# Side-chain changes in a minibinder against a NifU family protein

A methionine, its flexible, greasy side chain flanked by charged residues along a helix, marked the site studied here. The target was the SUF system NifU family Fe-S cluster assembly protein of an Erysipelotrichia bacterium, and the binder was a helical protein of 88 residues.

Target sequence: MHTIKDNPILKREIMMDHYESPRNFQLSNDSFYRQIHVYSQSCQDDIHLQILINKDIIEDVRFEGKACVIATAATSIMTELIKGCSIKQANEIIENYFAMINQKEYDENLLKEAVALETIGKQANRISCATLSWNGLKELLNENEKKQSESNKN

Starting binder sequence: DEEAEEEALDDDDLDAFGEIMRLLKESGFSKEDFFEAVEESDSVEDLEEFLKEKGMDGKTLKKIIKLLKEHGLFRMFKRFLRRRKRRQ

Backbone model:
Amino acid sequence: MHTIKDNPILKREIMMDHYESPRNFQLSNDSFYRQIHVYSQSCQDDIHLQILINKDIIEDVRFEGKACVIATAATSIMTELIKGCSIKQANEIIENYFAMINQKEYDENLLKEAVALETIGKQANRISCATLSWNGLKELLNENEKKQSESNKN
Amino acid sequence: DEEAEEEALDDDDLDAFGEIMRLLKESGFSKEDFFEAVEESDSVEDLEEFLKEKGMDGKTLKKIIKLLKEHGLFRMFKRFLRRRKRRQ
Repeated sequence: MHTIKDNPILKREIMMDHYESPRNFQLSNDSFYRQIHVYSQSCQDDIHLQILINKDIIEDVRFEGKACVIATAATSIMTELIKGCSIKQANEIIENYFAMINQKEYDENLLKEAVALETIGKQANRISCATLSWNGLKELLNENEKKQSESNKN
Repeated sequence: DEEAEEEALDDDDLDAFGEIMRLLKESGFSKEDFFEAVEESDSVEDLEEFLKEKGMDGKTLKKIIKLLKEHGLFRMFKRFLRRRKRRQ
């Protein structure tokens, strides 16, 4: 079986697929979803990201918006990776994704289709597109941890 | 060797793909009809005739054909669609 890491044609096709048919591409009206708006003036990317967390599990991840191929594909792939993960697993995935973008060692089995974005880390002008929604996810998870810590101090 | 690495990182091809998809959406032309026409065509010239016969407006058609020719995307689209079919 050919790995994504060694196949530039496959990387491109994965990004095309996630752009043409983005996963989890519909926001929920349910008030229990946490939402963040991430925006990049340089790429004109405008993405709304939602997560639903229940008992330390990310049960659902959704997004909508208008963005370039790289930002849309990176977000679509992220929603599929994170859905169903514990917060601890999600943080591990996030760490590996940023390691990959920063040209450091990472676990390709953990990142799966996100490995398609590996070579974008070599293009300084595209890194913001590839990381926009991942930064939003980090912020949403940090906000959740802060709320839980404050609640437990009770 | 540099040329091989830059082909793997070709942003212009992805941008052109995104623009074609945007043009289809704006025009209201069926994405599935477009994909079918690509699959049935042996060349960009064949594709142009098929899309015209399927009712694509002249402005949209001209823009899409230009992008396909300038970026060599016809073969890439056929490969993408073959992989997409296997997953469906």

All structures and binding effects were computed rather than measured, and they may be mistaken. Each round applied one or more changes to the best design so far, called the reference, and compared the result with it. In the starting model, that methionine, target M16, lay against F17 of binder helix 1 and against M76 and F80 of binder helix 5.

## Helix 1 and the preceding loop

In round 1, F17W rendered the binder less sticky toward the target in the prediction. Binder F17 had rested against target M16 and Y19, but with tryptophan there, the complex could not be modelled with confidence. The larger ring may have been hard to accommodate, although no reliable contacts were available to show this. The starting design remained the reference.

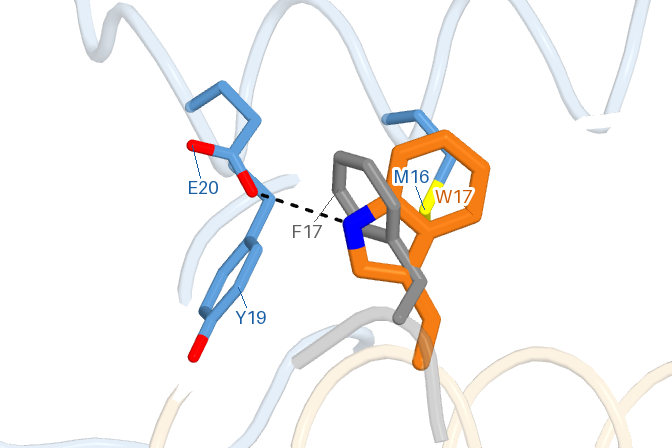
F17W near target M16, Y19 and E20, with the old side chain in gray, the new one in orange and target residues in blue. Dashes in these pictures mark polar contacts in a single prediction; only those that persist from model to model count as bonds in the text.

Predicted binding with D11F, in round 2, improved greatly. In the binder's loop, D11 had formed a hydrogen bond to target Q123 and a salt bridge with R126. Phenylalanine instead packed against target I70, I120, Q123 and R126, while binder D12 took over the salt bridge. Binder D13 and L14 lost their contacts with target R12. The gain probably came from covering nonpolar isoleucine surface, which suits an aromatic ring better than a carboxylate. D11F was carried forward.

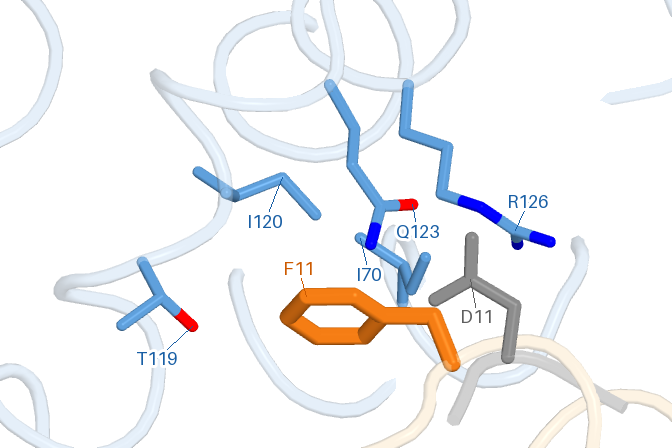
D11F with target I70, T119, I120, Q123 and R126.

## Helices 1, 2 and 5

When it came to D12K with R79S, in round 3, predicted binding stayed about where it was. Lysine at binder position 12 gave up the salt bridge with target R126 and found no lasting partner. In helix 5, R79 had lain against target I9 and E13, close to the like-charged R12; serine removed that repulsion and hydrogen-bonded to E13. Losses and gains may have cancelled, or neither position mattered much. The reference was unchanged.

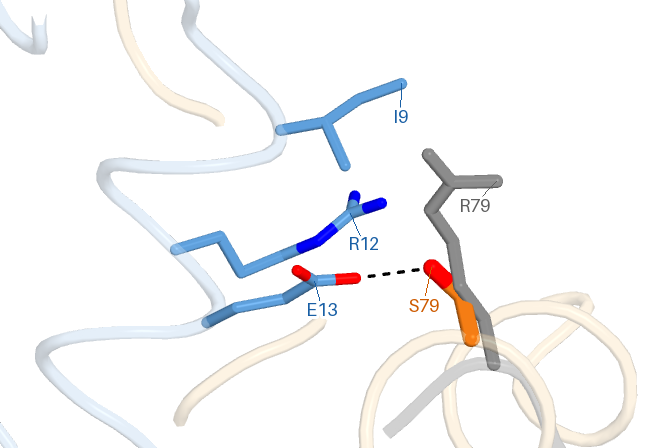
R79S with target I9, R12 and E13.

In round 4, M76D with R84N left the modelled binder far less sticky toward the target. Binder M76 had packed against target R12 and M16, whereas aspartate made only a salt bridge with R12. Binder N84 lost the arginine's salt bridge with target E20 and merely grazed D17. Placing a charge beside the target methionine was plausibly costly, but the two changes were not separated. Both were discarded.

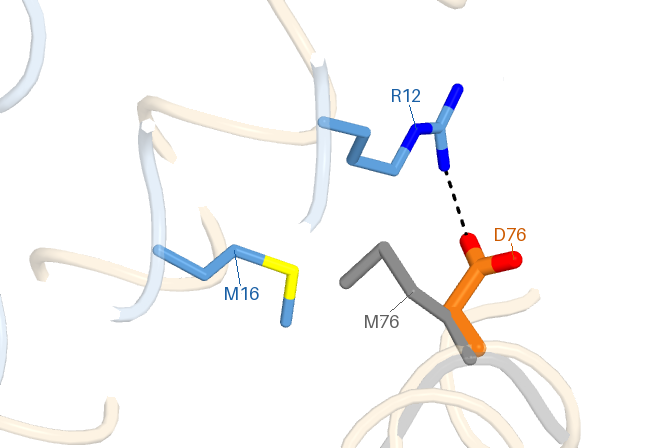
M76D with target R12 and M16.

Predicted binding with F17W, tried again in round 5 on the reference carrying F11, worsened sharply. This time the contacts could be read: the tryptophan still touched target M16 but no longer Y19, and binder F35 came away from target E20. The bulkier ring therefore seemed to disturb the surrounding fit instead of adding useful surface. F17 was retained.

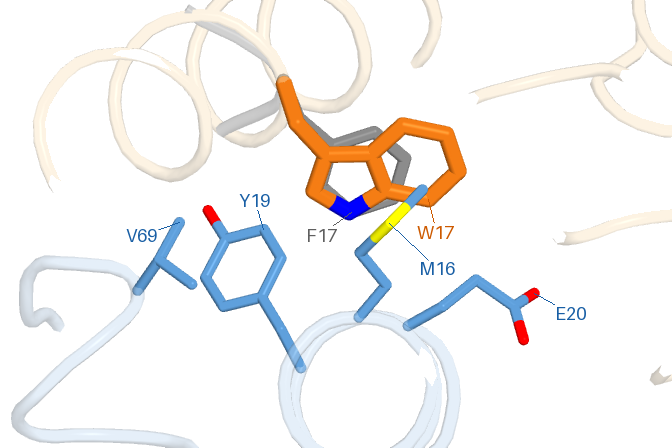
F17W with target M16, Y19, E20 and V69.

As for V38A, in round 6, computed binding got worse. Neither valine nor alanine at this position in binder helix 2 made a persistent contact with the target. Elsewhere, binder R84 gained packing against target E20 and binder R79 moved away from target R12, neither of which explained the decline. The smaller side chain may have weakened the binder's own packing, and it was not kept.

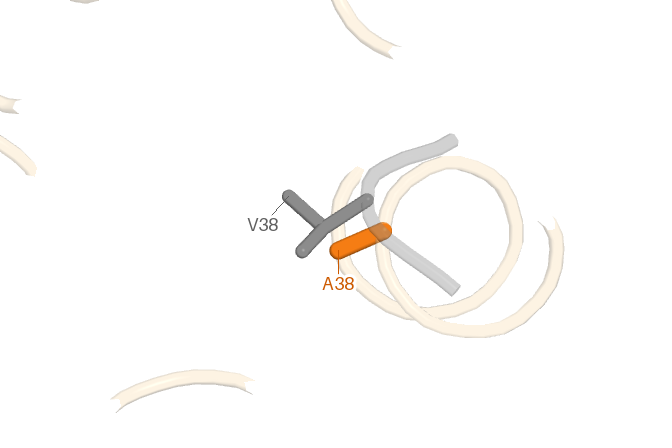
V38A, with no target residue near enough to be drawn.

In round 7, L14I with R87K made the binder less sticky toward the target, as modelled. Binder I14 kept the leucine's contacts with target M15 and V69 and added R12. Binder K87 kept the salt bridge with target D17 and added one with E113, but lost packing on D17 and approached the positive R23. The contacts gave no clear explanation, although β-branched isoleucine generally suits a helix less well than leucine. Neither change was adopted.

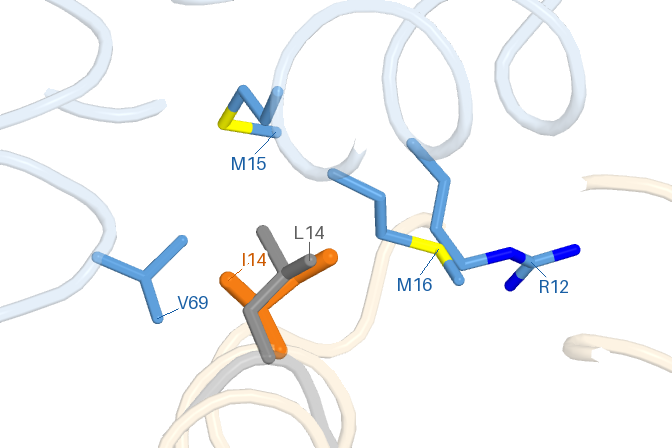
L14I with target R12, M15, M16 and V69.

Predicted binding with D15Y and R84Q, in round 8, worsened. Tyrosine at binder position 15 traded a salt bridge with target R126 for packing against C68, V69, I70 and R126. Glutamine at position 84, like the earlier asparagine, lost the salt bridge with target E20 and only brushed D17. The added packing apparently did not repay the lost charge pairs, though the share of each change was unknown. The reference stood.

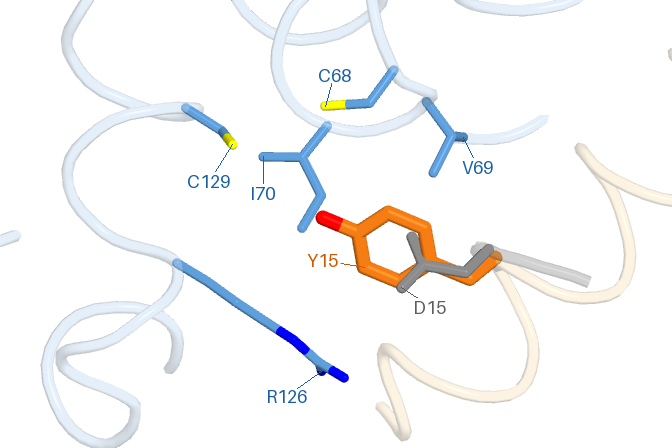
D15Y with target C68, V69, I70, R126 and C129.

When it came to A8K with F17Y, in round 9, modelled binding got much worse. Binder position 8 only skimmed the target with either residue. Binder Y17 kept target M16 but left Y19 for E20, to which it hydrogen-bonded. In helix 5, F80 lost target E20, and R79 lost target I9 and E13. The hydroxyl may have drawn the ring out of place, echoing the loss of Y19 with tryptophan, but an effect of the lysine could not be excluded. Both changes were dropped.

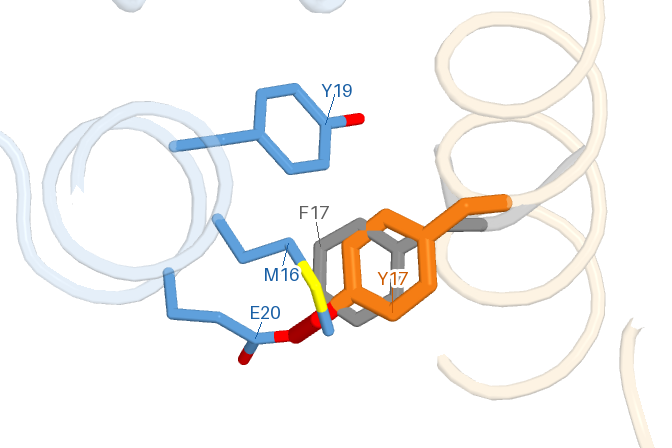
F17Y with target M16, Y19 and E20.

## Helix 5 and the helix 3 position

In round 10, R83Y rendered the binder stickier toward the target in the prediction. Binder R83 had packed against target E13 and formed a salt bridge with it. Tyrosine gave up the bridge but lay across target L10, E13 and D17. New salt bridges also joined binder E6 to target R12 and binder R87 to target E113. Broader coverage of the target helix, including its leucine, probably outweighed an exposed charge pair. R83Y joined D11F in the reference.

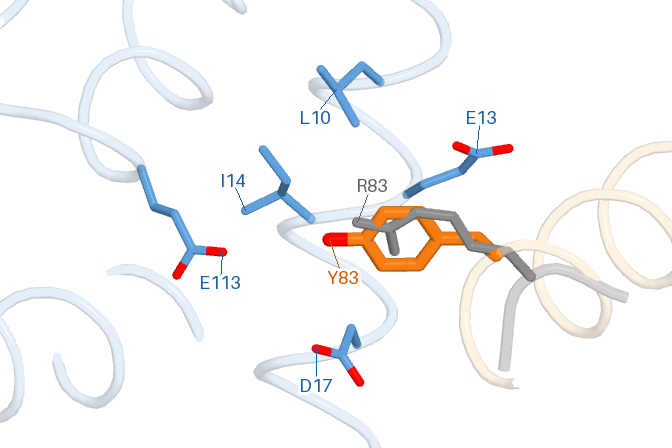
R83Y with target L10, E13, I14, D17 and E113.

Predicted binding with R82I, in round 11, held about level. Although next to Y83 in the binder sequence, position 82 made no sustained target contact as either arginine or isoleucine. Binder F11 picked up target T119 without evident benefit. A side chain clear of the interface presumably had little to contribute, and the change was not carried forward.

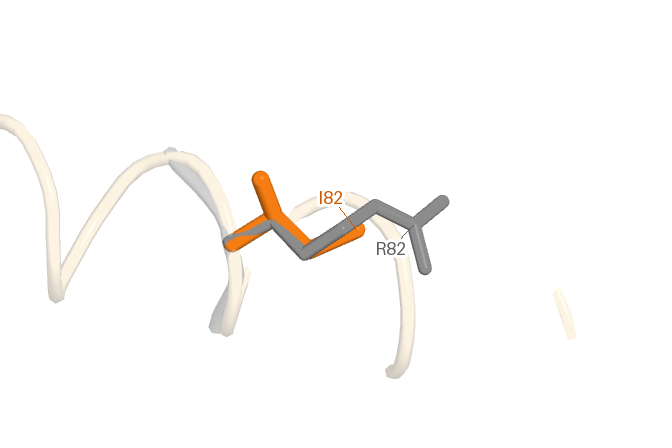
R82I, with no target residue within drawing range.

As for V44A with M76L, in round 12, computed binding got better. Position 44, in binder helix 3, stayed clear of the target. Binder L76 kept the methionine's packing against target R12 and M16 and also reached I9. Binder F11 gained target R12 and T119, and binder D13 settled against R12, while the bridge from binder E6 was lost. Unlike the earlier aspartate, leucine preserved nonpolar contact here, which made it a plausible contributor, but it was never tested alone. Both changes entered the reference.

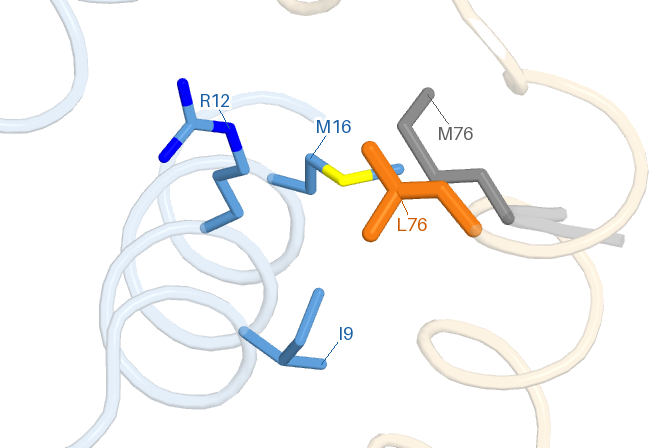
M76L with target I9, R12 and M16.

## The N-terminal loop and helices 1 and 5

In round 13, F17G left the modelled binder far less sticky toward the target. Without its ring, binder position 17 lost target Y19 and scarcely reached M16. New polar contacts from binder R84 to target D17 and S21 did not compensate. Glycine probably left a gap and may also have loosened helix 1. Since larger, more polar and smaller replacements had all lost Y19 wherever contacts could be read, phenylalanine appeared to fit this spot closely, and it stayed.

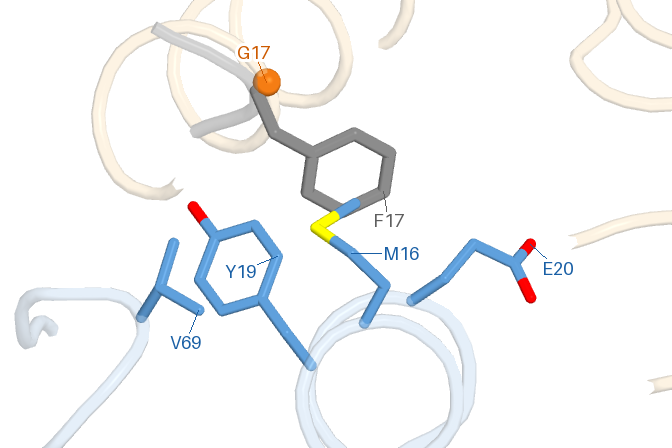
F17G with target M16, Y19, E20 and V69.

Predicted binding with L9I and Y83F, in round 14, worsened. Binder F83 touched the same target residues as the tyrosine now did: L10, E13, I14 and D17. In the loop, binder I9 packed against target K11 and M15 but lost the backbone hydrogen bond to Q123, and nearby F11 lost target R12 and T119. This suggested a displaced loop, although a role for the missing tyrosine hydroxyl remained possible. The pair was set aside.

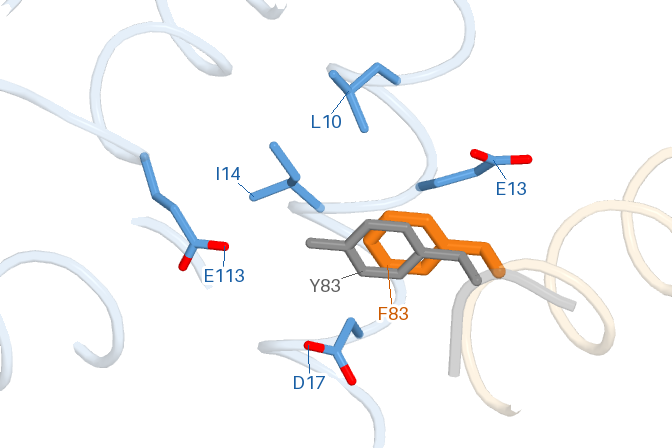
Y83F with target L10, E13, I14, D17 and E113.

When it came to F11V, in round 15, expected binding got worse. Binder F11 had spanned target R12, T119, I120 and Q123, whereas valine touched only Q123 and R126. The salt bridges from binder D12 to target R126 and from binder D13 to target R12 also disappeared. Valine was nonpolar but probably too short to cover the patch or steady its neighbours. F11 was kept.

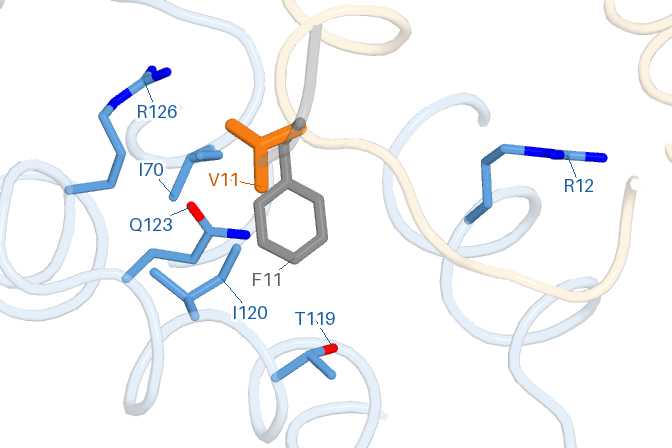
F11V with target R12, I70, T119, I120, Q123 and R126.

In round 16, E7L with F11L made the binder less sticky toward the target, according to the model. Binder E7 had packed against target P8, K11 and T119, with a salt bridge to K11 and a hydrogen bond to T119; leucine shifted to K122 and Q123. Binder L11 retained target I120 and Q123 but lost R12 and T119. As with valine, a smaller side chain seemed to cover too little, though E7L may have contributed. Neither change was retained.

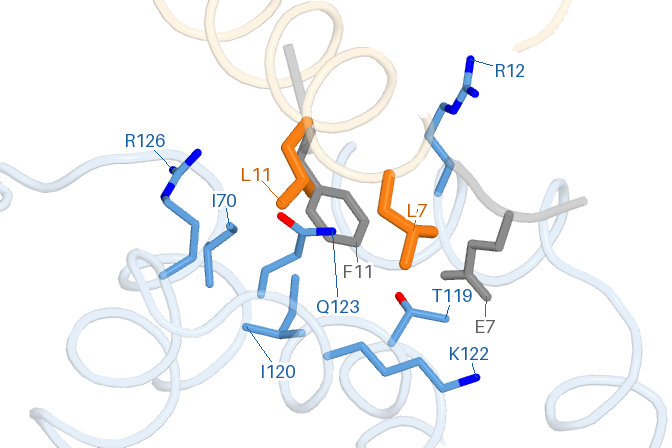
F11L and E7L with target R12, I70, T119, I120, K122, Q123 and R126.

Predicted binding with E7S, in round 17, essentially held. Serine exchanged the binder glutamate's contacts with target P8, K11 and T119 for a hydrogen bond to R12. Those contacts thus seemed dispensable or replaceable, which pointed tentatively to F11L as the larger cost in the previous round. The reference was unchanged.

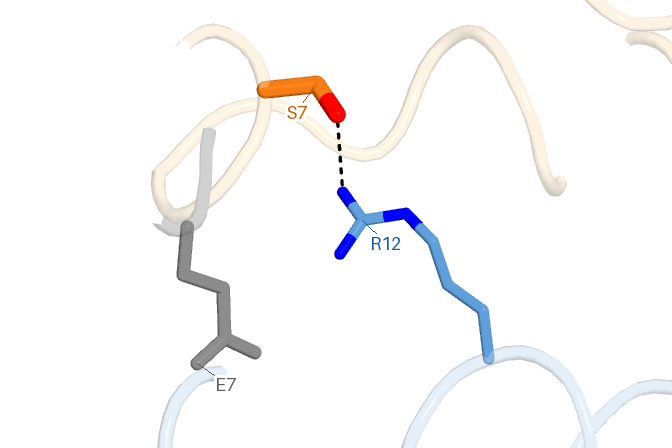
E7S with target R12, with the old binder superimposed on the new pose.

## The interface as a whole

The best design overall came from round 12 and carried D11F, V44A, M76L and R83Y. Its interface was modelled with confidence, and its predicted binding was far better than that of the starting design.

Final binder sequence: DEEAEEEALDFDDLDAFGEIMRLLKESGFSKEDFFEAVEESDSAEDLEEFLKEKGMDGKTLKKIIKLLKEHGLFRLFKRFLRYRKRRQ

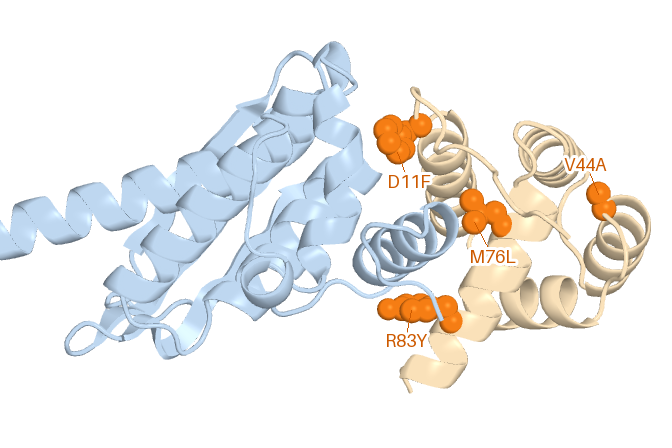
The final complex, with the target in pale blue, the binder in pale orange and side chains that differ from the start as orange spheres.

The predictions favored well-fitted aromatic side chains at three binder positions: phenylalanine at 17 against target M16 and Y19, phenylalanine at 11 against the patch around target I120 and Q123, and tyrosine at 83 along target L10, E13, I14 and D17. Nonpolar residues completed the cover of target M16, with leucine at binder positions 14 and 76 and an untested phenylalanine at 80. Around this core, the models favored keeping binder D15 opposite target R126 and binder R84 opposite target E20, although that evidence came from paired changes. Binder positions 7 and 82 tolerated the single changes E7S and R82I.

The predictions argued against replacing binder F17, shrinking F11 or trimming V38, even though V38 made no lasting target contact. Less directly, they disfavored a charge at position 76 and isoleucine at positions 9 and 14. Throughout, extra contacts did not by themselves bring better predicted binding; the target appeared to reward nonpolar side chains of matching shape, bordered by complementary charges.